The surface this nanobody covers on bacterial small ribosomal subunit protein uS5 is a stretch of beta strands flanked by helices, with a loop at one edge. Valine, isoleucine and phenylalanine side chains form a hydrophobic patch there, bordered by charged and polar residues.

Target sequence: MQRQQRGQRDRNRDREQESNEIESVVNIRRVAKTVAGGRRFTFNALMVVGDGDGRVGMGQGRAGEVPDAIRKGSSNAKRNMISVPRNGTTIPQQIVSKYDGAKVLLKPAAPGTGVRAGAAVRAVIEAAGIKDILTKSLGSANHTNIVRATLKGLQQMRALPERNPKGNSASKDEAPKDETLGDQTSDASQEEAQ

Starting nanobody: QVKLQESGGGLVQPGESLTLSCAVSVRLSSVLWHGWYRQAPGKQREMVASITRLGQPLYLDSVKGRFTVSRDNTKNTVKLQMNSLKPEDTAIYYCNALTLEGGKRTFYWGQGTQVTVSS

Computed backbone of the complex, before any changes:
Amino acid sequence: MQRQQRGQRDRNRDREQESNEIESVVNIRRVAKTVAGGRRFTFNALMVVGDGDGRVGMGQGRAGEVPDAIRKGSSNAKRNMISVPRNGTTIPQQIVSKYDGAKVLLKPAAPGTGVRAGAAVRAVIEAAGIKDILTKSLGSANHTNIVRATLKGLQQMRALPERNPKGNSASKDEAPKDETLGDQTSDASQEEAQ
Amino acid sequence: QVKLQESGGGLVQPGESLTLSCAVSVRLSSVLWHGWYRQAPGKQREMVASITRLGQPLYLDSVKGRFTVSRDNTKNTVKLQMNSLKPEDTAIYYCNALTLEGGKRTFYWGQGTQVTVSS
Repeated sequence: MQRQQRGQRDRNRDREQESNEIESVVNIRRVAKTVAGGRRFTFNALMVVGDGDGRVGMGQGRAGEVPDAIRKGSSNAKRNMISVPRNGTTIPQQIVSKYDGAKVLLKPAAPGTGVRAGAAVRAVIEAAGIKDILTKSLGSANHTNIVRATLKGLQQMRALPERNPKGNSASKDEAPKDETLGDQTSDASQEEAQ
Repeated sequence: QVKLQESGGGLVQPGESLTLSCAVSVRLSSVLWHGWYRQAPGKQREMVASITRLGQPLYLDSVKGRFTVSRDNTKNTVKLQMNSLKPEDTAIYYCNALTLEGGKRTFYWGQGTQVTVSS
């Protein structure tokens, strides 16, 4: 039984809490353990945490009570945050990602599509701040491996290349070395454009 | 301050059904997890069912297939549908919720509602 007192006090401090505002409990499993005197239960909580703005992590926690398992899993997830690429409200490219039997398809989607995902994938997508995506789970239904496959796929995507000034620039960014090009034609290609 | 209020308990015959509801005073989107617990006379409190914010349920083995937990985000309620009730299900049923506000996790309990299945 938990002590139920609303937060403790003072609520304006701990800035760290402000930077990790999204937590999801993806799944909780009850694990029976045989001990002298009968059986006891522990819980395993699979957590996904994120800032809603491109950083997301996962972790598991195990404890005799669900709130403690959640707390431990959240702490573990915060230690394992990664940055994932995005393209506006969606992801930059389609990918199929695999982890240990799980196989997840992630596809970009137009604004307004929403998140089309089962719970495990959705937890990752929403914590990362992706608003529009199509997904499909194609392999094992193990929630942990699905979350890992999703994170792996997101991390493997190329960020959208926004280098730069598609404008003209070629001659601009080579700042020091390239006045030869003032004129572009120079067939110069990328070494210049660039 | 989050408040939880259970309703829907009562006295029924074996084999009948009840639906428990838990009204939650905040938007369910701020609640990470809801649990339904029960405590029979002389026994320890046990978790019967839970549901995550994304809808993933967990059930005690002895109620799987008979009980269903669900969330209604538009009415800010969590429900426990209890079918095929047995005398062994007689207990006080409690709703609880785990919230995250400002990074702080807080756990709230309702007052409980009695369910009695006559033998």

Residues are numbered sequentially along each chain, not by an antibody scheme. All structures and outcomes here come from computational prediction, with nothing measured in an assay. Each trial modifies the best design so far, and its mutations carry forward only where stated.

## Trial 1

The binder takes arginine in place of Lys104, serine in place of Arg105 and tyrosine in place of Phe107, all in CDR3, and is predicted to bind worse. Arg105 forms a salt bridge with target Glu23, lies against Arg71 and hydrogen bonds to Ser74. The short serine keeps none of this, and the binder shifts. Tyr107 still meets target Pro67 and position 104 has no lasting contact, making serine the likeliest cause.

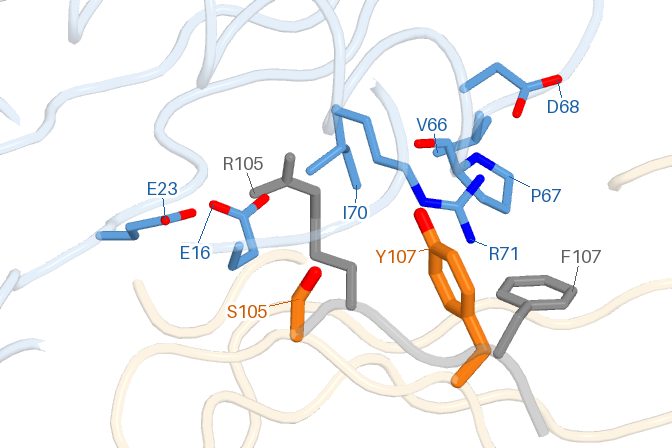
Serine in place of Arg105 and tyrosine in place of Phe107 near target Glu23, Pro67 and Arg71, with old side chains gray, new ones orange and target residues blue. The close-ups each come from a single predicted structure, whose polar contacts are dashed; the text counts only contacts that most of the models share.

## Trial 2

Lysine in place of Leu32, in CDR1, is predicted to bind better and is carried forward. Leucine rests against target Glu23, whereas lysine only grazes Glu23 and Val25. Binder Trp33 gains packing with target Val25, and binder Arg105 with Glu23, though some CDR2 contacts lapse. A positive charge may suit the nearby glutamate, but lysine forms no salt bridge, and its contacts do not explain the gain.

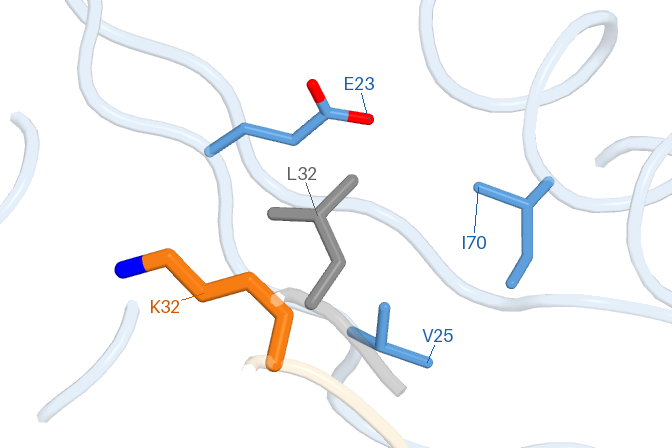
Lysine in place of Leu32, beside target Glu23, Val25 and Ile70.

## Trial 3

With asparagine in place of Lys32, isoleucine in place of Arg53 and tyrosine in place of Gly103, the design comes out behind in the prediction. Asn32 hydrogen bonds to the backbone of target Glu23, and Tyr103 lies along the target loop from Ser19 to Glu21. However, the binder moves, and Ile53 in CDR2 cannot keep arginine's salt bridge to target Glu126. These changes may outweigh the new contacts.

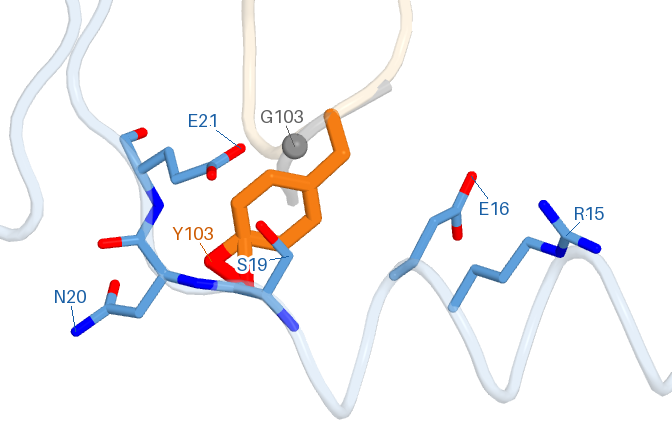
Tyrosine in place of Gly103, beside target Ser19, Asn20 and Glu21.

## Trial 4

Isoleucine in place of Leu58, tryptophan in place of Leu100 and phenylalanine in place of Arg105 are together expected to hurt greatly. In CDR2, Ile58 keeps target Ile28 but loses Arg29 and Phe43. Both new aromatic side chains pack against the target, yet phenylalanine cannot supply the salt bridge to Glu23 or the hydrogen bond to Ser74. Their added packing apparently fails to compensate.

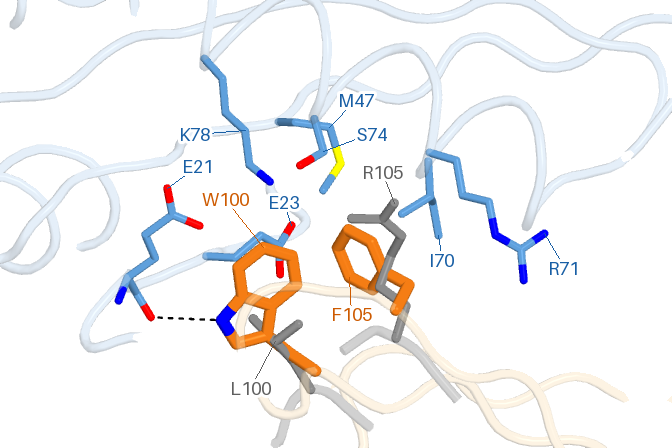
Phenylalanine in place of Arg105 and tryptophan in place of Leu100, with target Glu21, Glu23, Ile70 and Ser74.

## Trial 5

A variant with tyrosine in place of Trp33, glutamate in place of Leu54 and glutamate in place of Arg105 is predicted to bind far worse. It cannot be placed reliably, so its contacts are unknown. The old contacts suggest charge repulsion as one cause, since Glu105 would face target Glu23. Trp33's packing against target Val25, Ile28 and Val66 may also suffer.

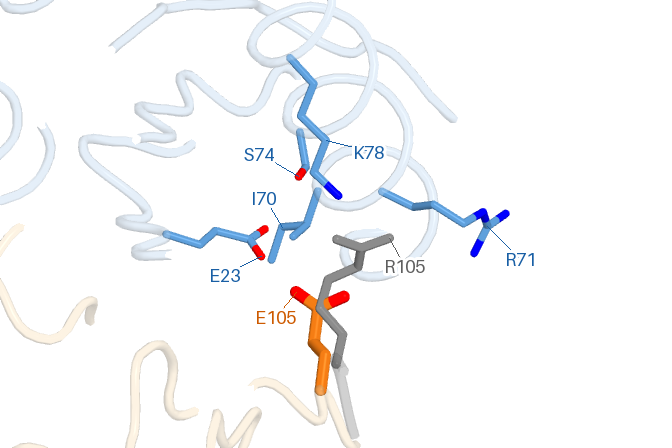
Glutamate in place of Arg105, overlaid on the earlier pose near target Glu23, Arg71 and Ser74.

## Trial 6

Lysine in place of Thr52, arginine in place of Gly102 and glutamine in place of Phe107 come out far behind in the prediction, with no dependable binding position. Thr52 in CDR2 normally sits against target Val25, and Phe107 covers target Pro67 and Ile70. Charged or polar replacements plausibly suit these nonpolar partners poorly, although no single mutation can be blamed.

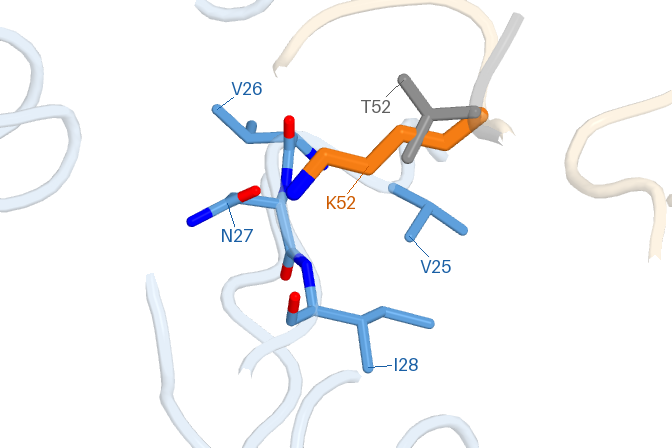
Lysine in place of Thr52, overlaid on the earlier pose beside target Val25 through Ile28.

## Trial 7

Phenylalanine in place of Leu98, isoleucine in place of Leu100 and leucine in place of Gly102 leave predicted binding about the same, so these CDR3 mutations are not kept. Phe98 retains target Ile70 and adds Val25, Ile100 still meets target Glu23, and Leu102 only brushes the target loop, as glycine does. Binder Arg105 loses its packing with target Arg71, but the interface is largely preserved.

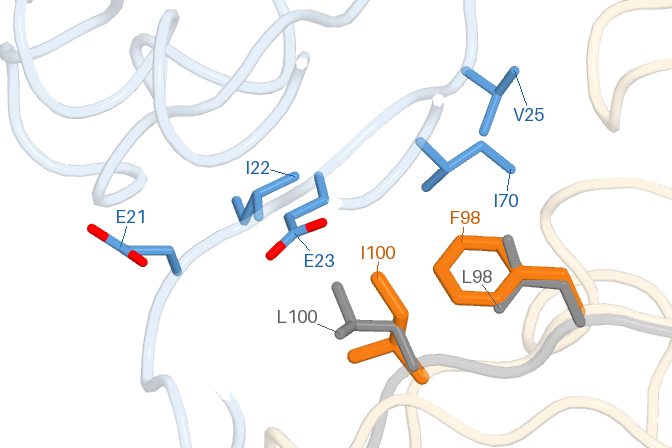
Phenylalanine in place of Leu98 and isoleucine in place of Leu100, with target Glu23, Val25 and Ile70.

## Trial 8

Combining glutamine in place of Arg53, alanine in place of Leu54 and tryptophan in place of Leu98 is expected to hurt severely. Trp98 reaches beyond target Ile70 to the target's Glu23, Val25 and Met47. Meanwhile, CDR2 loses its salt bridge to target Glu126 and most of leucine's contact with Ala119 and Arg122. Either the loosened CDR2 or the bulk of tryptophan could be responsible.

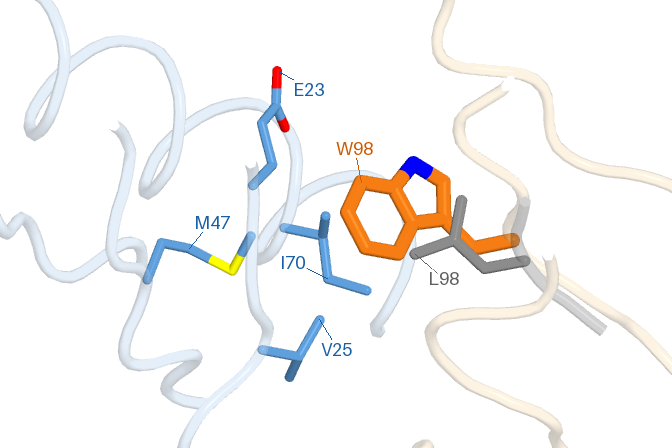
Tryptophan in place of Leu98, among target Glu23, Val25, Met47 and Ile70.

## Trial 9

On its own, isoleucine in place of Leu58 is predicted to bind far worse. Leucine fits against target Ile28, Arg29 and Phe43, while the variant has no trustworthy placement. Isoleucine is the same size but branches closer to the backbone, so shape appears to matter here. This mutation could also account for much of the loss in trial 4.

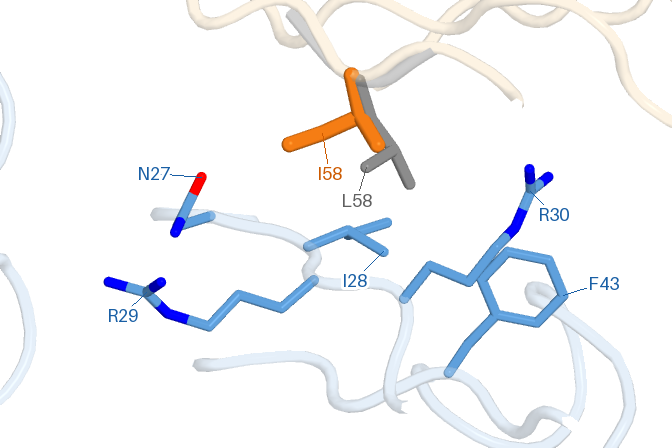
Isoleucine in place of Leu58, overlaid on the earlier pose near target Ile28, Arg29 and Phe43.

## Trial 10

The design comes out far behind in the prediction with arginine in place of Thr52, phenylalanine in place of Tyr59 and arginine in place of Phe107. Its position on the target is uncertain. Tyr59 only skims target Arg30, so suspicion falls on the arginines, which would bring charge to target Val25, Pro67 and Ile70.

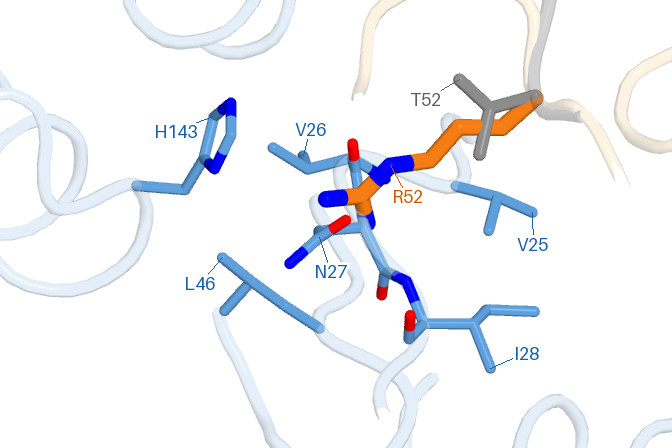
Arginine in place of Thr52, overlaid on the earlier pose near target Val25, Asn27 and His143.

## Trial 11

Methionine in place of Trp33, tyrosine in place of Gln56 and aspartate in place of Arg105 yield a design predicted to bind much worse. The binder shifts, Met33 meets target Val25 and Ile70 but loses Ile28 and Val66, and Tyr56 trades a hydrogen bond to target His143 for packing with Ala119. Asp105 still hydrogen bonds to target Ser74 but sets a negative charge beside Glu23, probably turning attraction into repulsion.

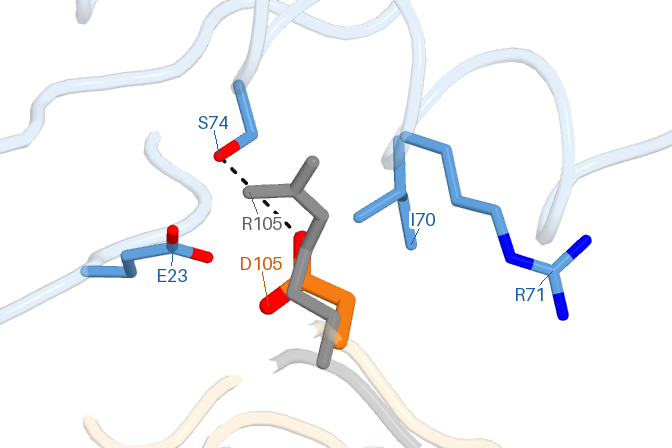
Aspartate in place of Arg105 near target Glu23 and Ser74, with the old binder overlaid on the new pose.

## Trial 12

Isoleucine in place of Leu54, proline in place of Gly103 and asparagine in place of Arg105 are expected to hurt badly. Ile54 loses target Arg122, Pro103 finds no stable partner, and neutral Asn105 hardly reaches target Glu23. As the binder shifts, its Lys32 pairs with Glu23 and its Arg53 parts from target Glu126. The replacement salt bridge seems insufficient to offset these losses.

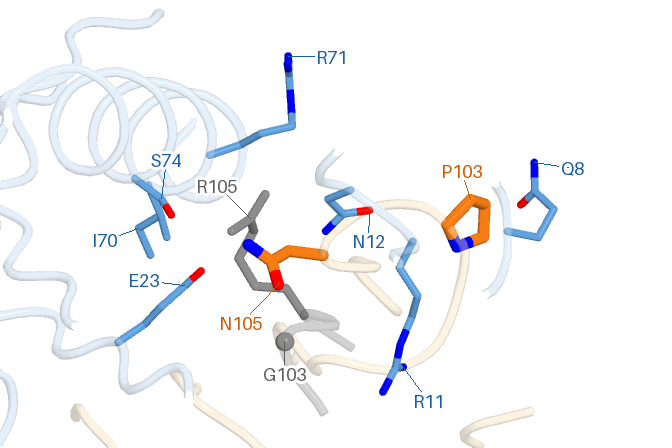
Asparagine in place of Arg105 and proline in place of Gly103, with target Asn12, Glu23 and Ser74.

## Trial 13

Lysine in place of Arg105 comes out roughly level in the prediction, and arginine stays. Lysine reproduces the salt bridge to target Glu23, the packing with Arg71 and the hydrogen bond to Ser74, and likewise sits near the target's positive Lys78. This suggests that length and positive charge matter more than arginine's particular end group.

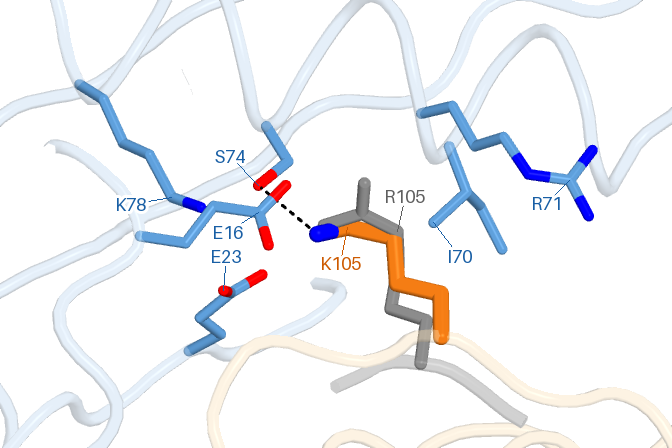
Lysine in place of Arg105, with target Glu23, Arg71, Ser74 and Lys78.

## Trial 14

Valine in place of Leu100 is expected to make little difference and is not adopted. The shorter side chain no longer holds contact with target Glu23, while binder Met47 and Gln56 gain packing with target Val66 and Ala119, respectively. Leucine's contact seems dispensable or easily offset.

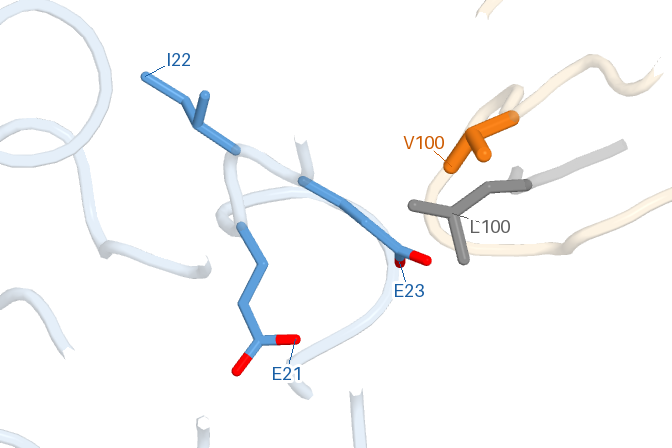
Valine in place of Leu100, beside target Glu21, Ile22 and Glu23.

## Trial 15

With lysine in place of Leu58, the nanobody is predicted to bind far worse. No reliable complex emerges, but leucine's partners suggest a reason. Lysine lacks its branched shape and would carry a charge toward the target's hydrophobic Ile28 and Phe43, where shedding water is costly.

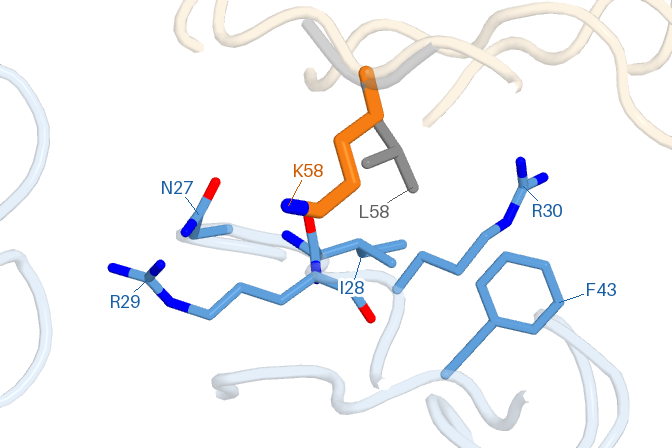
Lysine in place of Leu58, overlaid on the earlier pose near target Ile28, Arg29 and Phe43.

## Trial 16

Aspartate in place of Thr52 comes out far behind in the prediction, and its binding geometry is unresolved. Threonine offers a methyl group suited to target Val25, whereas aspartate offers a water-seeking carboxylate. Lysine and arginine here also belong to losing designs, consistent with a position that tolerates charge of either sign poorly.

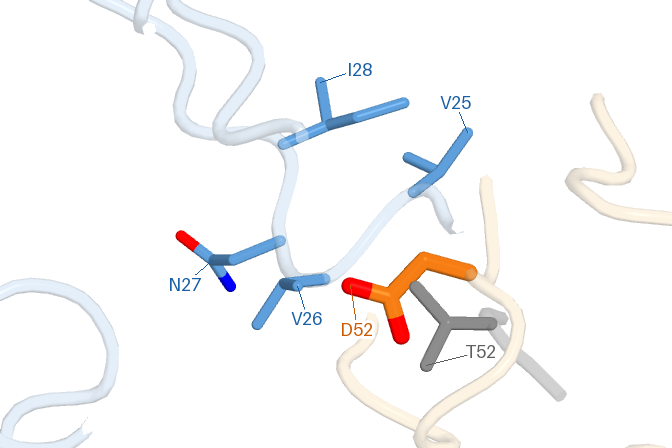
Aspartate in place of Thr52, beside target Val25 through Ile28.

## Trial 17

Leucine in place of Trp33 is expected to hurt. Tryptophan's broad ring spans target Val25, Ile28 and Val66, while leucine makes only glancing contact with Ile28, Val66 and Ile70. Binder Arg105 also loses packing with target Glu23. Covering this patch appears to require size as well as hydrophobicity.

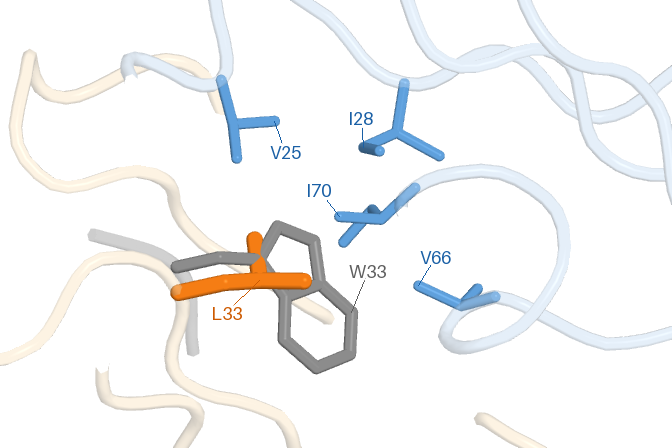
Leucine in place of Trp33, with target Val25, Ile28, Val66 and Ile70.

## Trial 18

Tyrosine in place of Leu54, asparagine in place of Gln56 and threonine in place of Pro57 are expected to help, and all are kept. Tyr54 retains target Ala119, exchanges Arg122 for Ala123 and hydrogen bonds to Ser24. Asn56 preserves the hydrogen bond and packing with target His143 and adds a hydrogen bond to the Val26 backbone. Thr57, like proline, makes no lasting contact. The new hydrogen bonds plausibly contribute, but no mutation is tested alone.

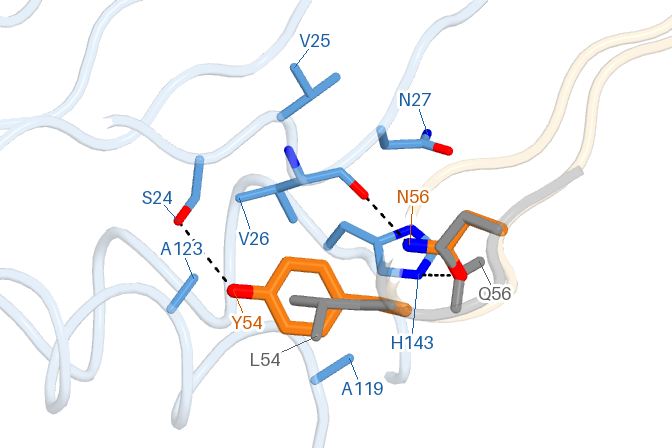
Tyrosine in place of Leu54 and asparagine in place of Gln56, with target Ser24, Val26, Ala119, Ala123 and His143.

## The resulting design

The best design overall carries Lys32, Tyr54, Asn56 and Thr57. It is predicted to bind better than the starting nanobody, and its interface is modelled with confidence.

Final sequence: QVKLQESGGGLVQPGESLTLSCAVSVRLSSVKWHGWYRQAPGKQREMVASITRYGNTLYLDSVKGRFTVSRDNTKNTVKLQMNSLKPEDTAIYYCNALTLEGGKRTFYWGQGTQVTVSS

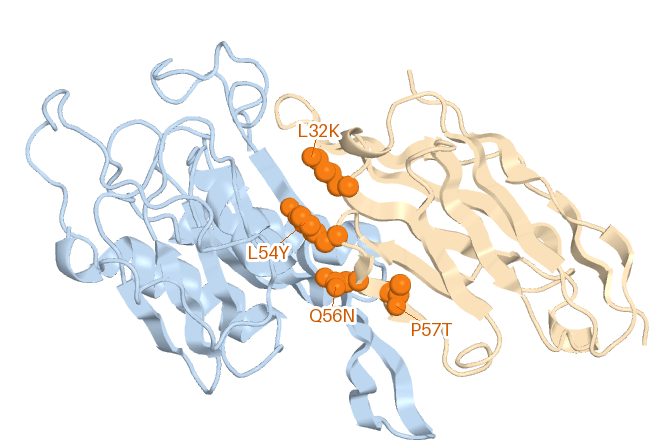
The final complex, with the target pale blue, the binder pale orange and side chains that differ from the start as orange spheres.

The predictions favor a binder that covers the target's hydrophobic patch with well-fitted side chains: a broad tryptophan at 33 against target Val25 and Val66, a small uncharged threonine at 52 against Val25, and leucine at 58 against Ile28 and Phe43. Binder Met47 in the framework, Leu98 and Phe107 extend this cover, though none is tested alone.

At the rim, they favor arginine or lysine at binder position 105, reaching target Glu23 and Ser74, and lysine over leucine at 32. In CDR2 they favor Tyr54, Asn56 and Thr57 as a set, with hydrogen bonds to the target strand and His143. Binder position 100 accepts other aliphatic residues.

The changes they disfavor are charge at 52, altered branching or charge at 58 and a smaller side chain at 33. Neutral or acidic residues at 105 also look unfavorable, although that evidence comes only from combined mutations.